The antibody Fv described here covers a mixed surface on a putative quinol monooxygenase from Rheinheimera. A strand near the target's C-terminus runs through the site, presenting glutamine and lysine side chains between hydrophobic ones. On one side lies a largely nonpolar helical patch, and on the other are neighbouring strands and a loop bearing a glutamate.

Target sequence: MLTLVAEIVAEPGVAKQLKPLLEQLVGLTRKEYGCISYELYQESETHFLMFEEWLDQAALDKHMASVHFAEFNAAATQSNLLQQVKIRYLSRLN

Starting Fv: VH: QVQLVQSGAEVKKPGSSVKVSCKASGYGATIRNIHWVRQAPGQGLEWIGYIFPSEGKLEYNQNFKDKATITADESTNTAYMELSSLRSEDTAFYFCARGIHALQYWGQGTTVTVSS VL: DIQLTQSPSSLSASVGDRVTMSCKSSQSLSYGGGPSLDFAWYQQKPGKAPKLLIYWLSVLQSGVPSRFSGSGSGTDFTLTISSLQPEDIATYYCHQDYDGYTFGGGTKLEIK

All structures and binding effects reported below are computed predictions, not measurements. Residues are numbered sequentially along each chain, without an antibody numbering scheme, and binder residues are marked heavy or light. Each mutant is made from, and compared with, the best design so far, called the reference.

## Mutant 1: heavy 28, light 34

Heavy p.Gly28Thr and light p.Gly34Ser replace glycines in CDR-H1 and CDR-L1 that graze target Asn80 and Tyr89, respectively. The predicted effect on binding is negative, and the starting Fv remains the reference.

Heavy Thr28 stays peripheral. Light Ser34 rests against target Tyr89, but light Pro35 exchanges its packing there for a backbone hydrogen bond, and heavy Arg32 loses its hydrogen bond to target Asn80. One or both loops may depend on glycine's conformational freedom.

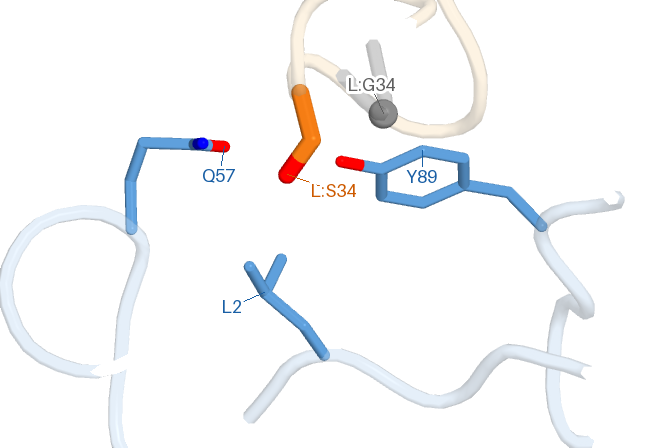
Light p.Gly34Ser, with the old residue in gray, the new side chain in orange and target Leu2, Gln57 and Tyr89 in blue. Only one of the repeated predictions is pictured each time, with dashes for its possible hydrogen bonds; the text follows the consensus of the predictions, so the two can differ.

## Mutant 2: heavy 55 and 57

Heavy p.Glu55Asp shortens a CDR-H2 side chain that contacts target Val9 and hydrogen-bonds to target His47, while heavy p.Lys57Asn replaces one that skims target Gln84. If these mutations are introduced, binding is expected to weaken, so neither is kept.

Neither new residue holds a steady contact. Aspartate preserves the charge but probably lacks the reach needed for target His47.

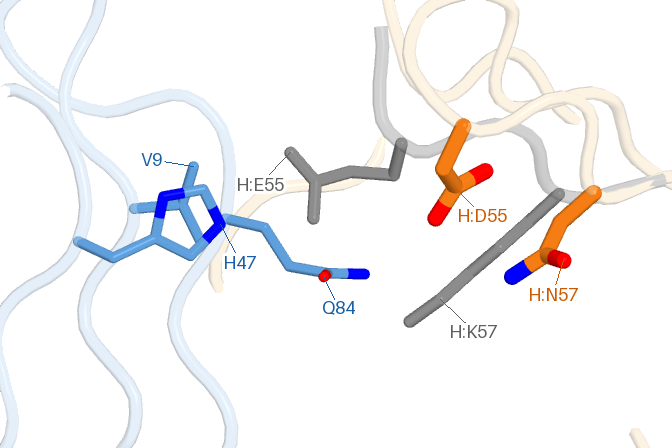
Heavy p.Glu55Asp and p.Lys57Asn with target Val9, His47 and Gln84.

## Mutant 3: heavy 55 and 101

Heavy p.Glu55Met removes the carboxylate that engages target His47, and heavy p.His101Val alters a CDR-H3 residue in marginal contact with target Asn73 and Val85. What the pair does is reduce predicted binding sharply. The reference stands.

Heavy Met55 still reaches target Val9 but lacks the hydrogen bond, and heavy Val101 only brushes target Val85. The missing polar bond and the smaller CDR-H3 side chain may both contribute.

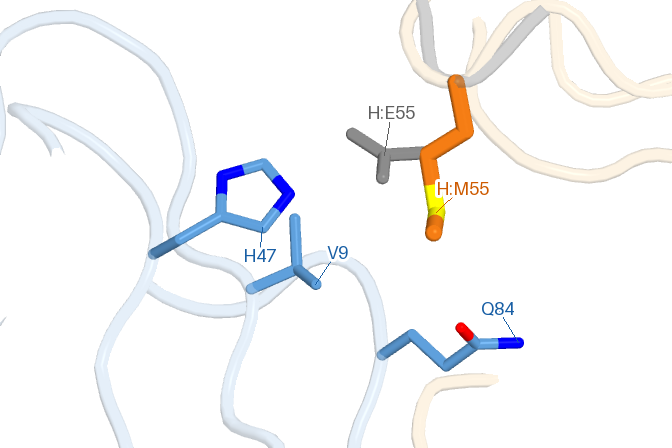
Heavy p.Glu55Met with target Val9, His47 and Gln84.

## Mutant 4: heavy 28, light 34

Heavy p.Gly28Gln and light p.Gly34Val add side chains to the glycines bordering target Asn80 and Tyr89. In summary, the direction of predicted binding is steeply downward, and both glycines stay.

Heavy Gln28 gains a backbone hydrogen bond with target Asn80, and light Val34 meets target Leu2 and Tyr89. However, light Pro35 leaves target Tyr89, and light Tyr31 shifts onto it from target Ser91. The added contacts may come at the cost of loop strain.

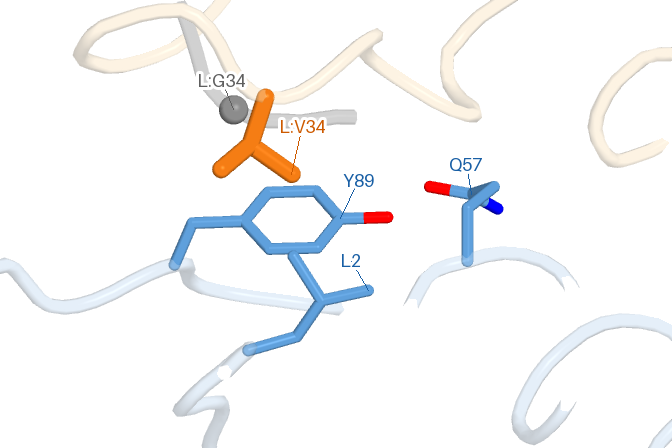
Light p.Gly34Val with target Leu2, Gln57 and Tyr89.

## Mutant 5: heavy 100 and 105

Heavy p.Ile100Gly strips a residue that lies against target Leu82, Gln84 and Val85 and pairs backbone to backbone with the last. Heavy p.Tyr105Lys replaces a ring at the edge of target Thr77. In predicted binding, the advantage goes to the reference.

Heavy Gly100 retains only glancing contacts, and heavy Lys105 has no stable partner. The backbone hydrogen bond also disappears, suggesting that a side chain at heavy 100 helps hold the loop against the strand.

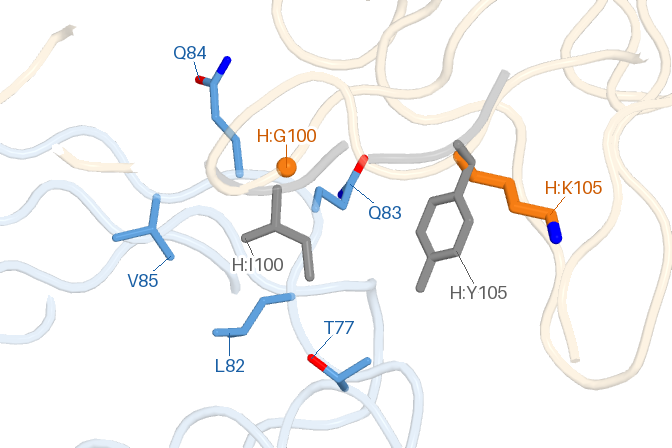
Heavy p.Ile100Gly and p.Tyr105Lys with target Thr77 and Leu82 to Val85.

## Mutant 6: heavy 100, light 37

Heavy p.Ile100Leu reshapes the side chain covering target Leu82, Gln84 and Val85, and light p.Leu37Arg puts a charge where leucine contacts target Ile87. The computed effect on binding is negative, and the mutant is set aside.

Heavy Leu100 keeps the backbone bond but trades packing against target Val85 for target Gln83. Light Arg37 leaves target Ile87, reaching target Met64 and Tyr89 and forming a salt bridge with target Asp61. That bridge may not repay the cost of desolvating a charge among nonpolar residues.

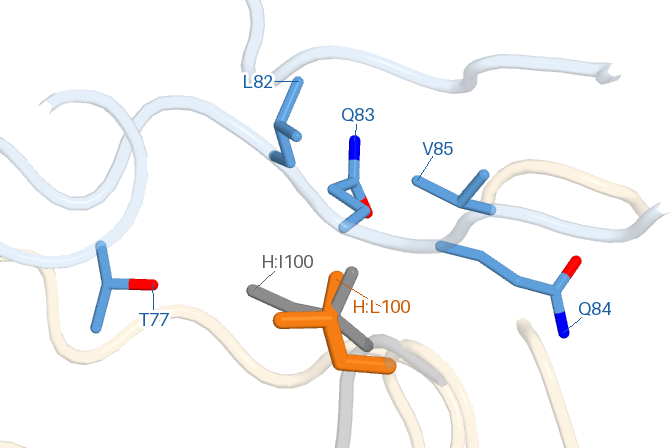
Heavy p.Ile100Leu with target Thr77 and Leu82 to Val85.

## Mutant 7: heavy 52 and 54

Heavy p.Phe52Ile removes a ring lying over target Gln83 and Gln84, and heavy p.Ser54Thr modifies a residue just within reach of target Gln83. With both introduced, binding is predicted to stay about the same, and the reference is retained.

Heavy Ile52 hardly reaches the glutamines, but heavy Thr54, Asn33 and Lys57 each gain a hydrogen bond to one of them. These may offset the lost packing.

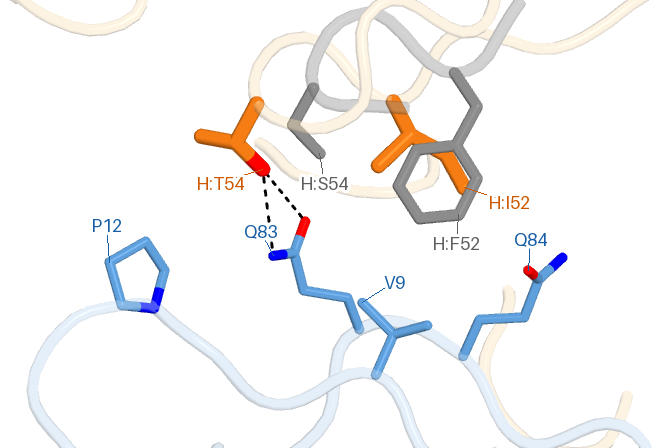
Heavy p.Phe52Ile and p.Ser54Thr with target Val9, Pro12, Gln83 and Gln84.

## Mutant 8: heavy 32, light 37

Heavy p.Arg32His replaces an arginine with several target partners: a salt bridge to Glu11, hydrogen bonds to Asn80 and the Leu82 backbone, and packing against Gln83. Light p.Leu37Phe enlarges the residue beside target Ile87. What these mutations do is boost predicted binding, and the mutant becomes the reference.

Light Phe37 spans target Leu4, Leu60, Met64 and Ile87. Heavy His32 keeps only the packing against target Gln83, while heavy Arg98 takes over the bridge to target Glu11. Fuller hydrophobic coverage and this rearrangement may act together, and neither mutation can be credited alone.

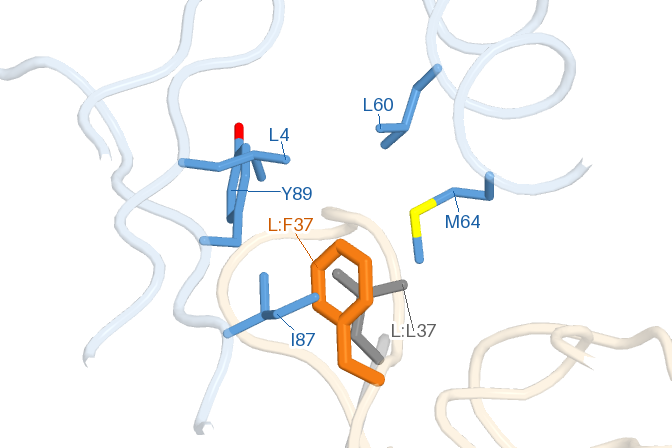
Light p.Leu37Phe with target Leu4, Leu60, Met64 and Ile87.

## Mutant 9: heavy 32 and 33

Heavy p.His32Met changes a residue resting on target Gln83, and heavy p.Asn33Leu one that grazes target Gln83 and Gln84. The direction of predicted binding is strongly downward, and neither is adopted.

Heavy Met32 keeps its contact and heavy Leu33 remains marginal, but heavy Arg98 loses its bonds to target Glu11 and Leu82. Nonpolar replacements here plausibly disturb the neighbouring polar network.

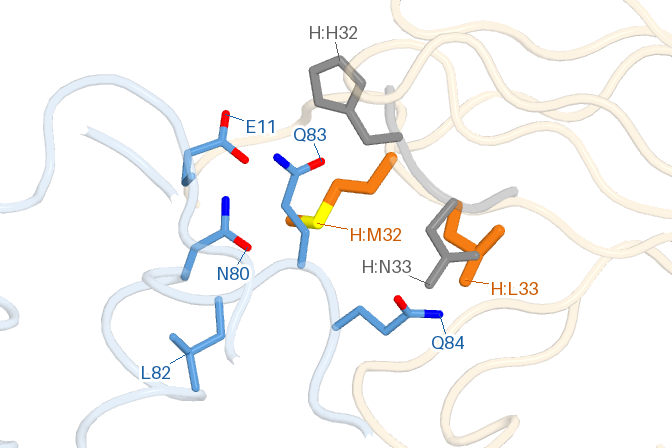
Heavy p.His32Met and p.Asn33Leu with target Glu11, Leu82, Gln83 and Gln84.

## Mutant 10: heavy 54 and 98

Heavy p.Ser54Leu replaces a serine now hydrogen-bonded to target Gln83. Heavy p.Arg98Ile removes the arginine linking target Glu11 and the backbone of target Leu82. Predicted binding ties with that of the reference, which is kept.

Heavy Leu54 nestles among target Val9, Pro12, Thr46 and Gln83, whereas heavy Ile98 makes no lasting contact. New packing at one site may balance lost polar bonds at the other.

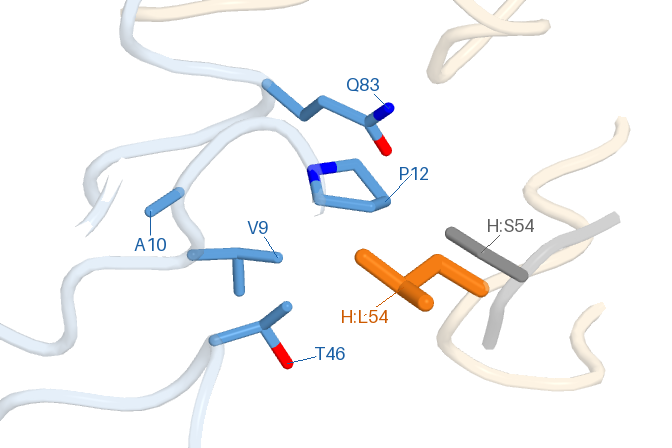
Heavy p.Ser54Leu with target Val9, Pro12, Thr46 and Gln83.

## Mutant 11: heavy 33, light 38

Heavy p.Asn33Phe enlarges a residue at the fringe of target Gln83 and Gln84, and light p.Asp38Glu lengthens one salt-bridged to target Lys86. The predicted effect on binding is strongly negative, leaving the reference unchanged.

Heavy Phe33 contacts target Gln84, and light Glu38 preserves the bridge. Contacts vanish elsewhere, including the hydrogen bond from light Tyr55 to target Asn73, so the extra bulk may shift how the Fv sits.

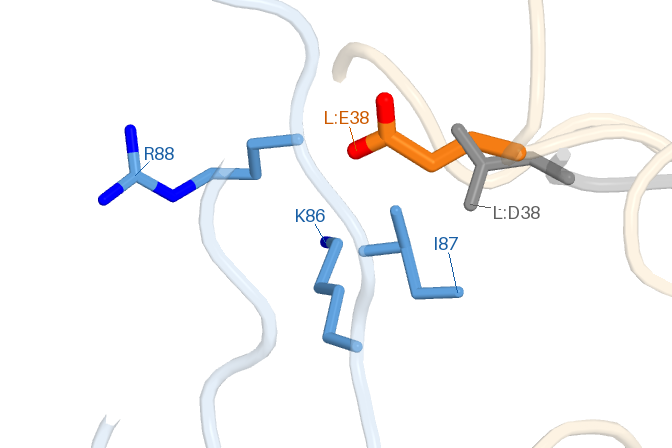
Light p.Asp38Glu with target Lys86, Ile87 and Arg88.

## Mutant 12: heavy 99 and 101

Heavy p.Gly99Glu adds an acid where glycine skims target Gln83, and heavy p.His101Phe replaces a ring now packed against target Asn73 and Val85. If both are introduced, binding is predicted to improve, and this mutant is carried forward as the reference.

Heavy Glu99 hydrogen-bonds to target Gln84 and pairs with target Lys86, which loses its bridge to light Asp38. Heavy Phe101 covers target Asn73, Thr77, Leu82 and Val85. Charge complementarity and broader nonpolar packing are both plausible contributors.

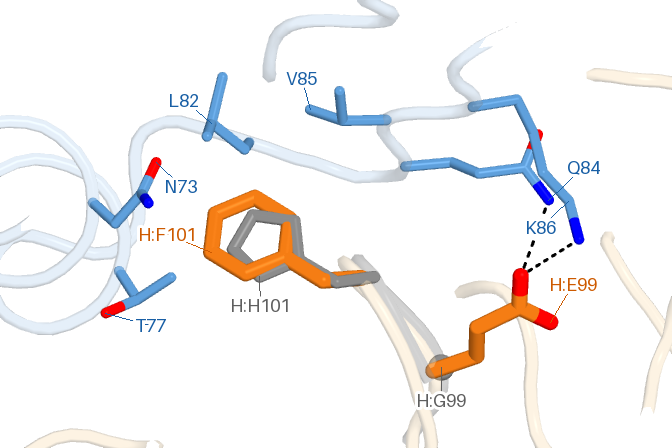
Heavy p.Gly99Glu and p.His101Phe with target Asn73, Thr77, Leu82, Gln84, Val85 and Lys86.

## Mutant 13: heavy 99, light 37

Heavy p.Glu99Ala removes the acid engaging target Gln84 and Lys86, and light p.Phe37Leu the ring covering target Leu4, Leu60, Met64 and Ile87. What this does, essentially, is leave predicted binding as it was. The reference stays.

Heavy Ala99 merely brushes target Gln83, and light Leu37 reaches only target Met64 and Ile87. The contacts do not explain this tolerance, which hints that heavy Phe101 matters more than heavy Glu99 in mutant 12.

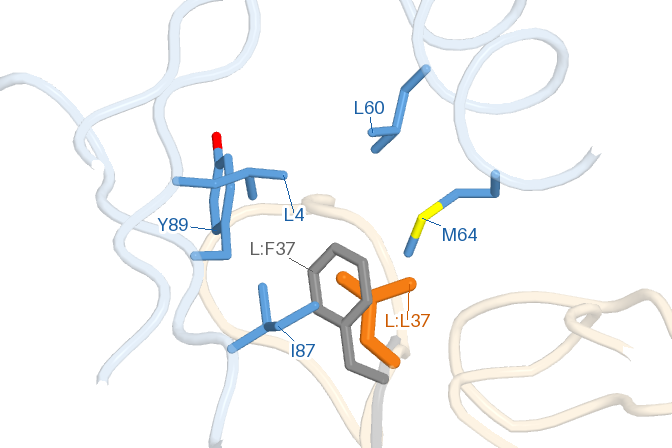
Light p.Phe37Leu with target Leu4, Leu60, Met64 and Ile87.

## Mutant 14: heavy 32 and 58

Heavy p.His32Arg restores arginine where histidine packs against and hydrogen-bonds to target Gln83. Heavy p.Leu58Ile alters a residue without steady target contact. Predicted binding moves in neither direction appreciably, and the reference is retained.

Heavy Arg32 keeps both interactions and adds a salt bridge to target Glu11, but heavy Thr30 loses its hydrogen bond to that glutamate, perhaps cancelling the gain. Heavy Ile58 stays off the interface.

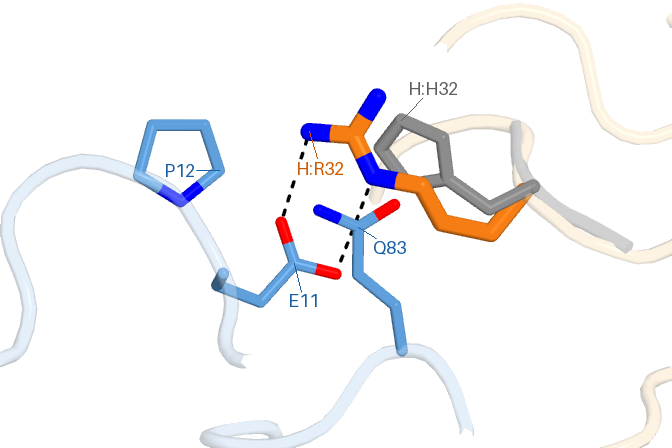
Heavy p.His32Arg with target Glu11, Pro12 and Gln83.

## Mutant 15: heavy 32, light 37

Heavy p.His32Asn shrinks a partner of target Gln83, and light p.Phe37Leu trims the residue spanning target Leu4, Leu60, Met64 and Ile87. Against the reference, modelled binding is a tie, and neither mutation is kept.

Heavy Asn32 still lies against target Gln83, while light Leu37 releases both target leucines. The remaining contacts with target Met64 and Ile87 appear sufficient in this background.

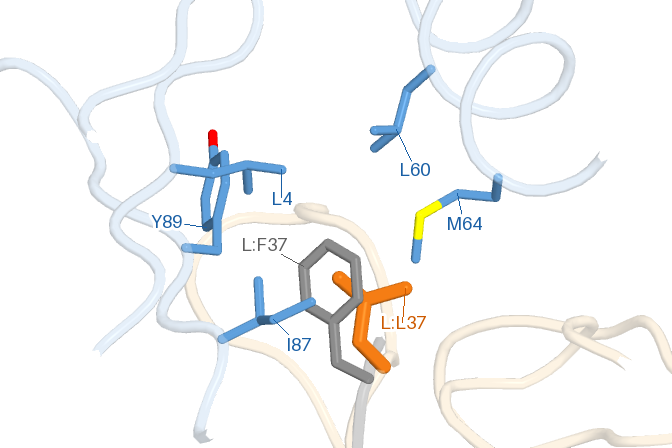
Light p.Phe37Leu beside target Leu4, Leu60, Met64, Ile87 and Tyr89.

## Mutant 16: heavy 54, light 35

Heavy p.Ser54Thr adds a methyl group to a residue hydrogen-bonded to target Gln83, and light p.Pro35Leu replaces a proline seated on target Leu60 and Tyr89. The effect on predicted binding is negative, so the reference stands.

Heavy Thr54 keeps the bond. Light Leu35 exchanges target Leu60 for target Leu2, and light Tyr31 leaves target Ser91. Because threonine is tolerated in mutant 7, losing proline's constraint on CDR-L1 is the likelier cause.

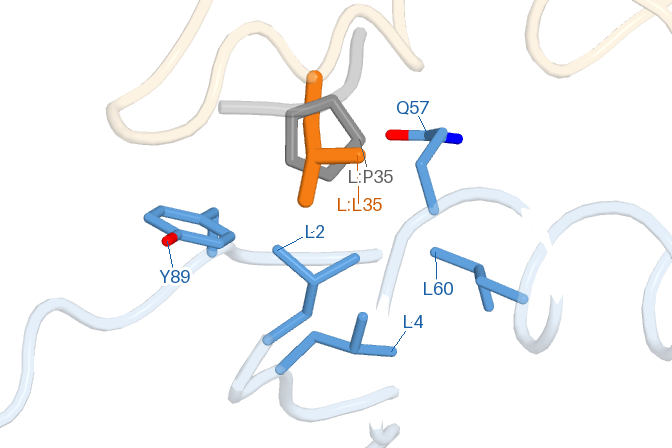
Light p.Pro35Leu with target Leu2, Leu4, Leu60 and Tyr89.

## Mutant 17: heavy 28, light 37

Heavy p.Gly28Lys changes the glycine bordering target Asn80, and light p.Phe37Leu again removes the ring from target Leu4, Leu60, Met64 and Ile87. With these introduced, binding is expected to stay about the same, and the reference is unchanged.

Heavy Lys28 forms a backbone hydrogen bond with target Asn80, and light Leu37 retains target Met64 and Ile87. Heavy 28 apparently accepts a side chain, which points tentatively to light 34 as the sensitive position in mutants 1 and 4.

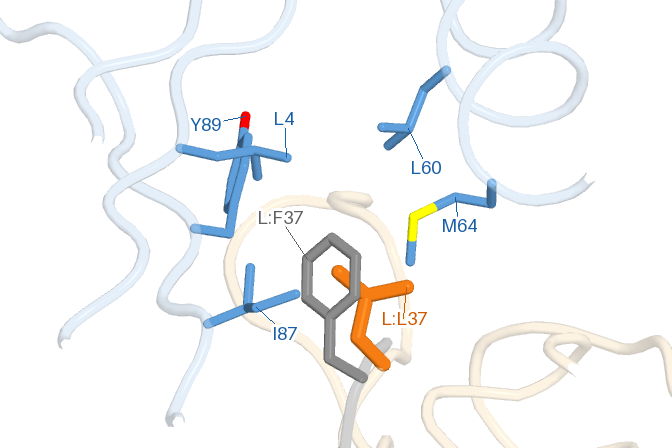
Light p.Phe37Leu shown with target Leu4, Leu60, Met64 and Ile87.

## Mutant 18: heavy 98, light 31

Heavy p.Arg98Leu removes the arginine bonded to target Glu11, Asn80 and Leu82, and light p.Tyr31His replaces a ring resting on target Ser91. The pair essentially leaves computed binding as it was and is not adopted.

Heavy Leu98 has no stable partner, while light His31 contacts target Tyr89 and hydrogen-bonds to target Ser91. Either these gains compensate, or the arginine contributes less than its contacts suggest.

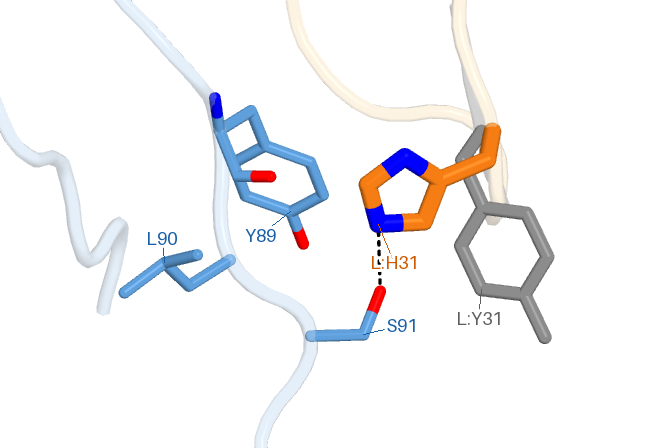
Light p.Tyr31His with target Tyr89, Leu90 and Ser91.

## The final design and the target's preferences

The best design overall is mutant 12, carrying heavy p.Arg32His, p.Gly99Glu and p.His101Phe with light p.Leu37Phe. It is predicted to bind far better than the starting Fv, and its interface is modelled with confidence.

Final Fv: VH: QVQLVQSGAEVKKPGSSVKVSCKASGYGATIHNIHWVRQAPGQGLEWIGYIFPSEGKLEYNQNFKDKATITADESTNTAYMELSSLRSEDTAFYFCAREIFALQYWGQGTTVTVSS VL: DIQLTQSPSSLSASVGDRVTMSCKSSQSLSYGGGPSFDFAWYQQKPGKAPKLLIYWLSVLQSGVPSRFSGSGSGTDFTLTISSLQPEDIATYYCHQDYDGYTFGGGTKLEIK

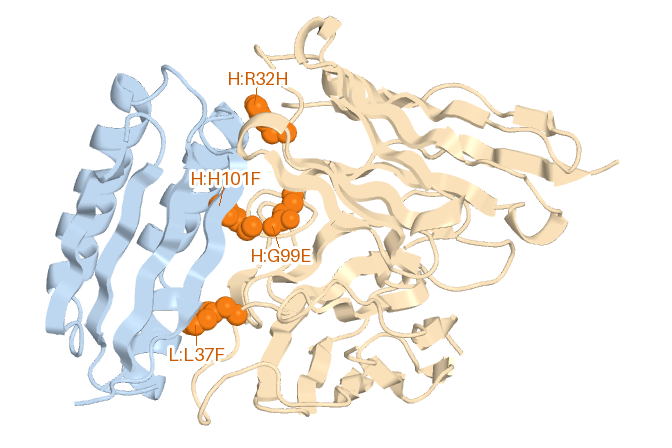
The final complex, with the target pale blue, the binder pale orange and side chains that differ from the start as orange spheres.

The predictions favor a hydrophobic CDR-H3 set against the target strand: isoleucine at heavy 100, paired through its backbone with target Val85, and phenylalanine at heavy 101, reaching between strand and helix. Light Trp56 and a nonpolar residue at light 37 cover the patch around target Met64 and Ile87. Phenylalanine there covers more, although leucine performs comparably in the later mutants.

Around this core, the predictions favor polar side chains: a glutamate at heavy 55 to reach target His47, histidine, arginine or asparagine at heavy 32 beside target Gln83, and asparagine at heavy 33. Light Asp97 and heavy Glu99 pair with target Lys86, and heavy Arg98 with target Glu11, though both heavy residues appear replaceable in the combinations tried.

Since every mutation is tested with a partner, the liabilities are inferred. The predictions argue against replacing light Gly34 or Pro35, placing bulky nonpolar residues at heavy 33, shortening or neutralizing heavy Glu55, removing the side chain at heavy 100, and introducing a charge at light 37.